Reading substitutions in a minibinder for glyoxylate/hydroxypyruvate reductase B

The target is glyoxylate/hydroxypyruvate reductase B from Pseudomonadota. The site is made mostly of loops, with some helical stretches, and mixes nonpolar surfaces, charged side chains and exposed backbone. All structures and binding outcomes here come from computation rather than experiment.

Target sequence: MKPEILVLAASPSAAVMEQLDRHFHCHHAWRQPQAERAAFIASVAPGVRAVLTTAAIGVDQALLDQLPVLEMIAINGIGLDAIPLDLTRARRLAVSNTPGVLTDDVADHALTLLLAAARRLPALDRYVRAGCWEDGKPLQPTRALRGKTCGIFGFGRIGQAVAARAAAFGMRTQYFQPRAIEDVATPRAASLLDLAQASDYLVVCAPGTPATRHAINAEVMAALGADGTLVNISRGALVDEAALVAALRDGALGMAALDVFADEPRVPAALRERDNAILTPHVGSLTVETRHAMGQLVVDNLLAHFAGNPLLTPVN

Starting binder sequence: GLTPAEQAFFEKMEAVYKREFAAFQKDFAARSAKSKGGSISYSEALVQFQEWAQSYFERQWKAFR

The binder has 65 residues and meets the target with two helices and the loop between them. Its first helix reaches target Pro33, Gln34 and Ile57, and its loop lies by target Ala56, Asp81, Arg235 and His282. Its second helix runs from target Pro265 and Pro281, past Leu286 and Arg291, to the stretch from Trp30 to Pro33. Both chains have an Arg31, so watch which is meant.

Every substitution is in the binder. Each candidate is made from, and compared with, the current lead, which at first is the starting design.

Problem. Would changing tryptophan 52 to phenylalanine be predicted to compromise the binder's hold on the target?

Solution. Unlikely; the predicted hold tightens greatly. Binder Trp52, in the second helix, packs on target Trp30, Arg31, Gln32 and Pro33 and hydrogen bonds to the backbone of Arg31 and Gln32. Phe52 gives up Trp30 and the hydrogen bonds but keeps the other packing. Elsewhere, binder Tyr42 and Gln48 gain contact with target Glu264 and Ala9, while binder Lys36 and Gly38 lose backbone hydrogen bonds to target Asp81 and Arg235. The smaller ring may let the helix settle better, though the contacts alone do not explain so large a gain. This candidate becomes the current lead.

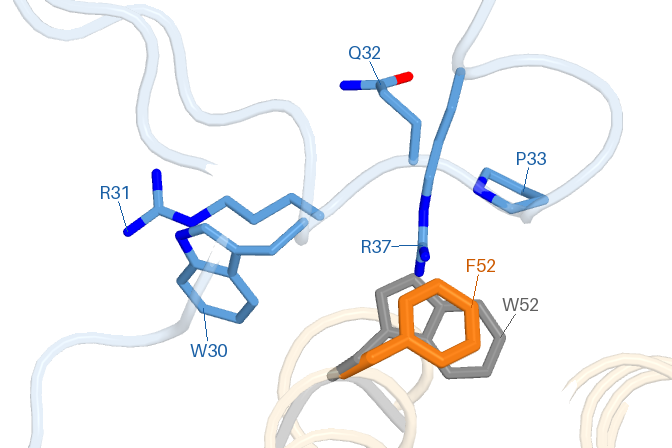
Tryptophan 52 to phenylalanine beside target Trp30, Arg31, Gln32 and Pro33, with the old side chain gray, the new one orange and target residues blue. Each close-up shows one of several predicted models, with close polar atoms joined by dashes; the text goes by what most predictions agree on, which may be fewer bonds.

Problem. Is changing glutamate 20 to isoleucine, together with valine 47 to alanine, neutral as far as predicted binding goes?

Solution. No, it is predicted to be highly detrimental. In the current lead, Glu20 of the first helix packs on target Pro33 and hydrogen bonds to the backbone of Gln34, while Val47 of the second helix packs on target Leu286. Isoleucine's side chain cannot form that bond, and alanine offers less nonpolar surface. The candidate has no reliable pose, so its contacts are unknown, and either substitution could be responsible. Neither is kept.

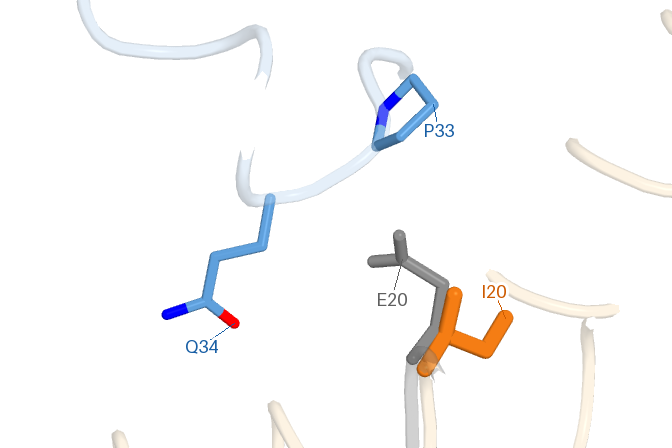
Glutamate 20 to isoleucine near target Pro33 and Gln34, with the candidate overlaid on the earlier design's pose.

Problem. Comment on whether arginine 31 to lysine, with phenylalanine 52 to leucine, favours or disfavours modelled binding.

Solution. The pair strongly disfavours modelled binding. Binder Arg31, in the first helix, packs on target Ile57 and hydrogen bonds to the backbone of Ala56 and Ile57. Lysine keeps the charge but lacks arginine's broad, flat hydrogen-bonding group, and leucine removes the ring that rests on target Arg31, Gln32 and Pro33. The candidate cannot be placed with confidence, and the two effects cannot be separated. The current lead stays.

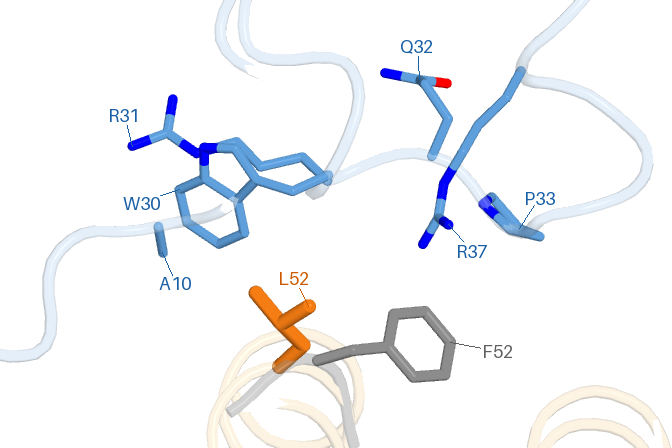
Phenylalanine 52 to leucine near target Trp30, Arg31, Gln32 and Pro33.

Problem. Label the serine 39 to aspartate candidate as gain, loss or neutral with respect to predicted binding.

Solution. Neutral, as predicted binding hardly moves. Ser39, in the binder's loop, only grazes target Arg235. Asp39 forms a salt bridge with it and packs on target Gly79, but also sits near the negative target Asp81. Binder Lys36 and Gly38 recover their backbone hydrogen bonds, while Tyr42 loses its packing on target Glu264. Attraction and repulsion may roughly cancel. Ser39 is retained.

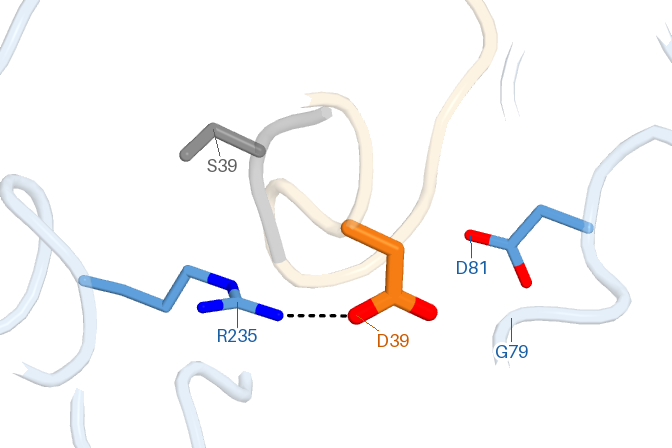
Serine 39 to aspartate among target Gly79, Asp81 and Arg235, with the old binder overlaid on the new pose.

Problem. Explain how arginine 31 to tryptophan changes computed binding.

Solution. It severely erodes computed binding. Binder Arg31 reaches the backbone of target Ala56 and Ile57 with a flexible chain ending in several hydrogen bond donors. Tryptophan is rigid and bulky, and probably cannot reproduce that reach. No trustworthy pose emerges to confirm this, but the substitution is made alone, so position 31 is clearly sensitive. Arginine stays.

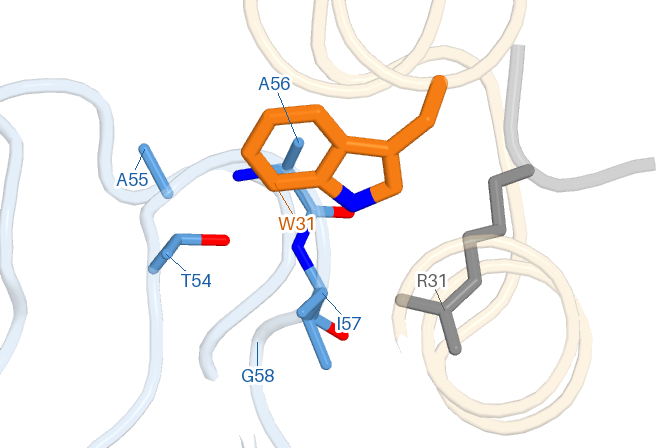
Arginine 31 to tryptophan near target Ala56 and Ile57, with the candidate overlaid on the earlier design's pose.

Problem. Would changing arginine 59 to lysine be expected to weaken the hold on the target?

Solution. Unlikely; the predicted hold stays about the same. Binder Arg59, in the second helix, hydrogen bonds to the backbone of target Arg31, whereas Lys59 makes no lasting contact. Binder Ser39 and Gln48 gain contacts with target Arg235 and Ala10, while Tyr42 loses its packing on target Glu264 and Glu51 its salt bridge to target Arg291. The Arg59 bond seems dispensable, or is offset by these shifts. The substitution is not carried forward.

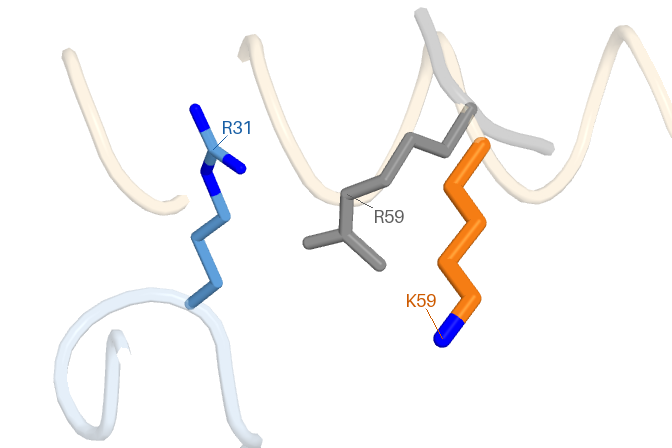
Arginine 59 to lysine beside target Arg31.

Problem. Is glutamate 51 to isoleucine a neutral change for modelled binding?

Solution. No, it is predicted to be beneficial. Binder Glu51, in the second helix, packs on target Ala10 and forms a salt bridge with Arg291. Ile51 instead packs on target Pro12 and Trp30. Covering these nonpolar rings is plausibly worth more than a salt bridge that competes with water. The gain comes even though binder Arg59 now lies near the like charge of target Arg31. This candidate becomes the current lead.

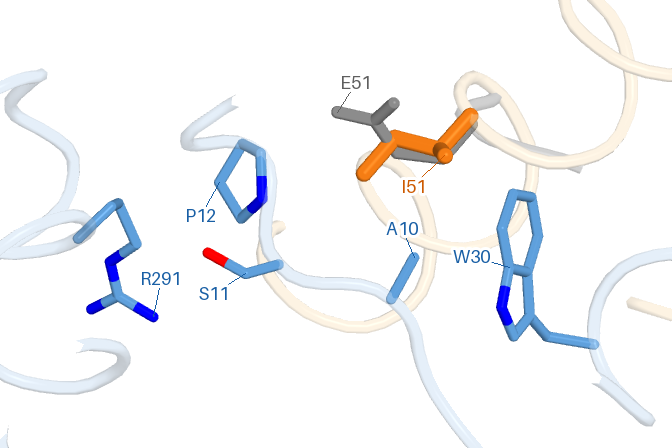
Glutamate 51 to isoleucine among target Ala10, Pro12, Trp30 and Arg291.

Problem. Comment on whether serine 35 to aspartate favours or disfavours predicted binding.

Solution. It does neither in the prediction. Ser35, in the binder's loop, now makes only marginal contact with target Asp81, and Asp35 puts a like charge beside that residue. Meanwhile binder Gly38 gains a backbone hydrogen bond to target Arg235, and binder Val47 packs on target Pro12. These may offset the repulsion, or water may screen it. Ser35 remains.

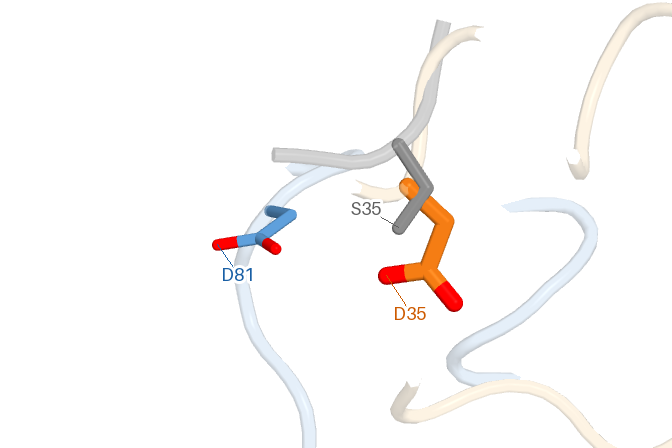
Serine 35 to aspartate beside target Asp81.

Problem. Is the serine 41 to tyrosine candidate a gain, a loss or neutral for computed binding?

Solution. It is computed to be neutral. Ser41, at the end of the binder's loop, packs on target His282. Tyr41 keeps that packing and adds hydrogen bonds to the backbone of His282 and to target Ser285. The extra contacts bring no evident benefit, perhaps because they only replace bonds to water. The current lead is unchanged.

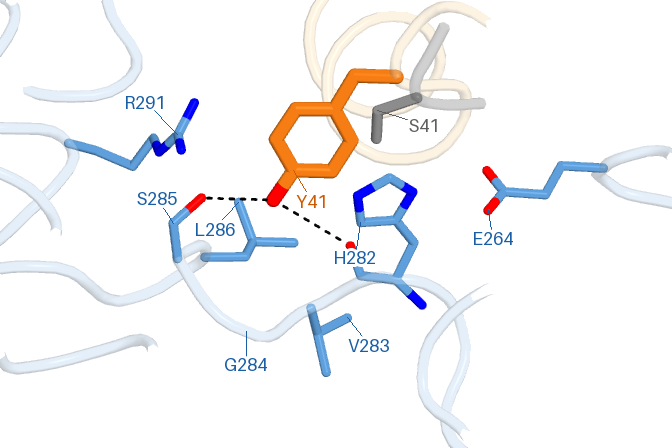
Serine 41 to tyrosine near target His282 and Ser285.

Problem. Explain briefly how glycine 37 to leucine, with serine 55 to aspartate, changes predicted binding.

Solution. Together they boost predicted binding. Gly37, in the binder's loop, merely brushes target Asp81 and Gly208, whereas Leu37 packs on target Thr209 and Pro210. In the second helix, Asp55 keeps the packing that Ser55 has on target Trp30 and adds a salt bridge to target Arg31. Both the nonpolar contact and the charge pairing make chemical sense, but neither is tested alone. Both enter the current lead.

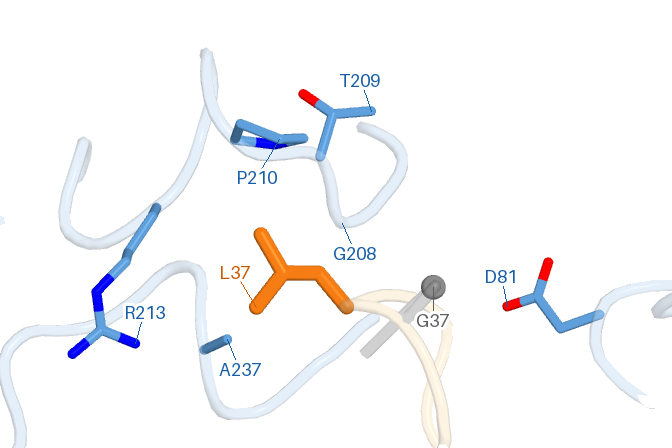
Glycine 37 to leucine near target Asp81, Gly208, Thr209 and Pro210.

Problem. Would serine 43 to lysine likely compromise the modelled hold on the target?

Solution. Yes, the modelled hold is much weaker. Binder Ser43, early in the second helix, hydrogen bonds to the backbone of target Pro281. Lys43 loses that bond and packs on target His282. Binder Ser41 loses its own packing on His282, and binder Arg31 and Tyr42 lose hydrogen bonds to target Ala56 and Glu264. The spread of losses suggests that a long, charged side chain unseats the binder where a small hydroxyl fits. Ser43 stays.

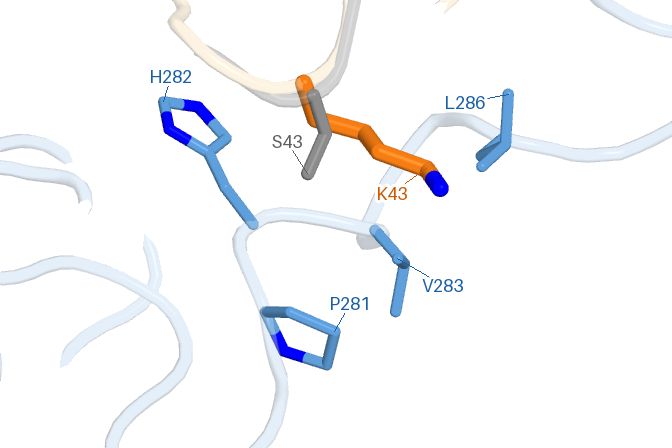
Serine 43 to lysine near target Pro281 and His282.

Problem. Is tyrosine 42 to glutamine neutral as far as computed binding goes?

Solution. No, it is computed to be detrimental. Binder Tyr42, at the start of the second helix, packs on target Pro265 and uses its own backbone to hydrogen bond to target Glu264. Gln42 still touches Pro265, but the bond is gone. An aromatic ring probably covers proline better than a flexible amide does, and may also keep the backbone in position. Tyr42 is retained.

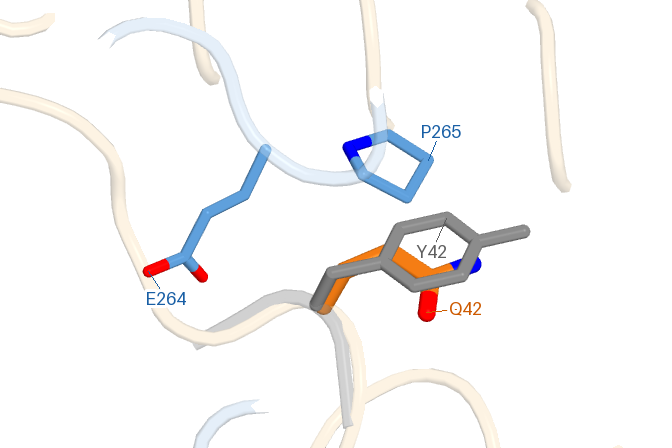
Tyrosine 42 to glutamine beside target Glu264 and Pro265.

Problem. Comment on whether alanine 23 to lysine, with isoleucine 51 to phenylalanine, favours or disfavours predicted binding.

Solution. The pair disfavours predicted binding. Lys23, in the binder's first helix, packs on target Gln34 just as Ala23 does. Phe51 keeps the contacts of Ile51 with target Pro12 and Trp30 and adds Ala10. Binder Glu20 gains contacts with target Gln34, while binder Arg59 stops packing on target Arg31. These contacts do not explain the decline, and neither substitution can be singled out. Both are dropped.

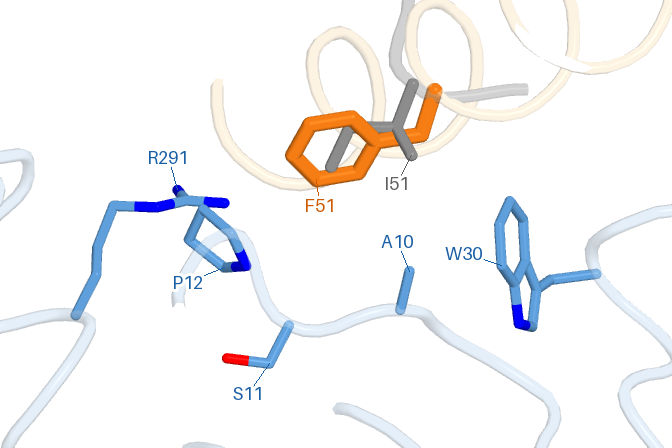
Isoleucine 51 to phenylalanine among target Ala10, Pro12 and Trp30.

Problem. Label the candidate carrying arginine 31 to asparagine and phenylalanine 52 to tyrosine as a predicted gain, loss or neutral change.

Solution. A predicted loss. In the current lead, binder Arg31 packs on target Ala56 and Ile57 and hydrogen bonds to the backbone of Ala56. The shorter Asn31 scarcely reaches Ala56. Tyr52 packs on target Arg31, Gln32 and Pro33, as Phe52 does. The lost contacts point toward position 31, although a cost from tyrosine's hydroxyl cannot be excluded. Neither substitution is kept.

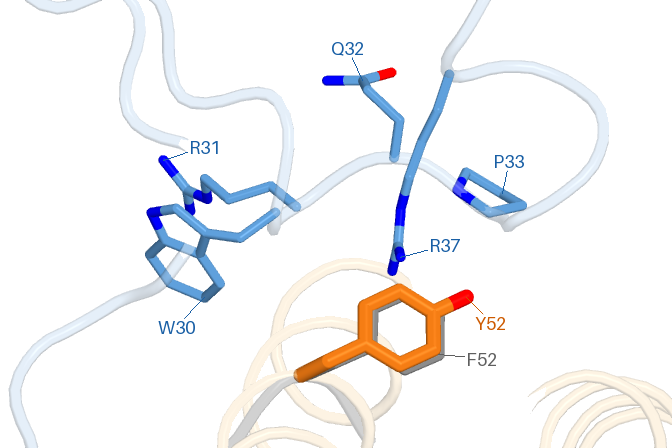
Phenylalanine 52 to tyrosine beside target Arg31, Gln32 and Pro33.

Problem. Explain how isoleucine 40 to valine changes modelled binding.

Solution. It leaves modelled binding much as it is. Ile40, in the binder's loop, packs on target Ala56, and so does Val40. Both are branched and nonpolar, and isoleucine's extra carbon appears to add little. Ile40 stays.

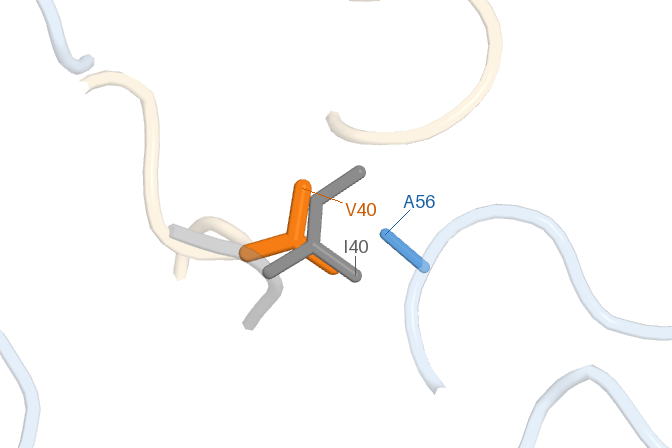
Isoleucine 40 to valine beside target Ala56.

The best design overall carries tryptophan 52 to phenylalanine, glutamate 51 to isoleucine, glycine 37 to leucine and serine 55 to aspartate. It is predicted to bind far better than the starting design, and its interface is modelled with confidence.

Final binder sequence: GLTPAEQAFFEKMEAVYKREFAAFQKDFAARSAKSKLGSISYSEALVQFQIFAQDYFERQWKAFR

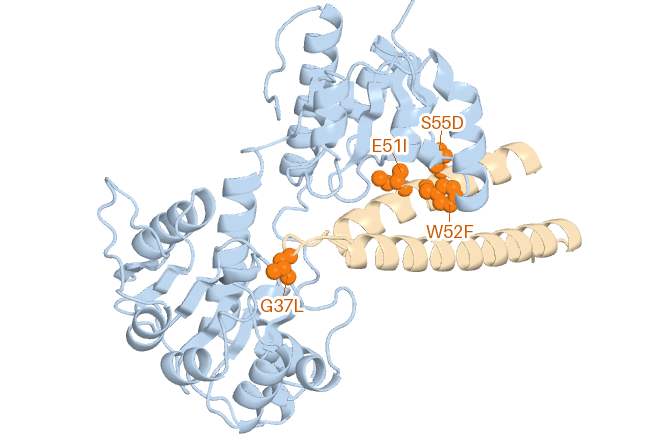
The whole final complex, with the target pale blue, the binder pale orange and the side chains that differ from the start as orange spheres.

The predictions favour a binder with well-fitted nonpolar side chains on its second helix: phenylalanine rather than tryptophan at 52 against target Arg31, Gln32 and Pro33, isoleucine at 51 against target Pro12 and Trp30, and tyrosine at 42 against target Pro265. They also favour two polar anchors to the target's backbone, a long arginine at binder position 31 reaching Ala56 and a small serine at 43 reaching Pro281. Leucine at 37 on target Thr209 and Pro210 and aspartate at 55 opposite target Arg31 are supported as a pair. Binder Glu20 and Val47 are worth keeping, since replacing both sharply lowers predicted binding.

Binder positions 35, 39, 40, 41 and 59 tolerate the substitutions tried, and an added salt bridge or hydrogen bond does not by itself promise a gain. The predictions argue against tryptophan at 31, lysine at 43 and glutamine at 42, and, less directly, against shortening the side chain at 31.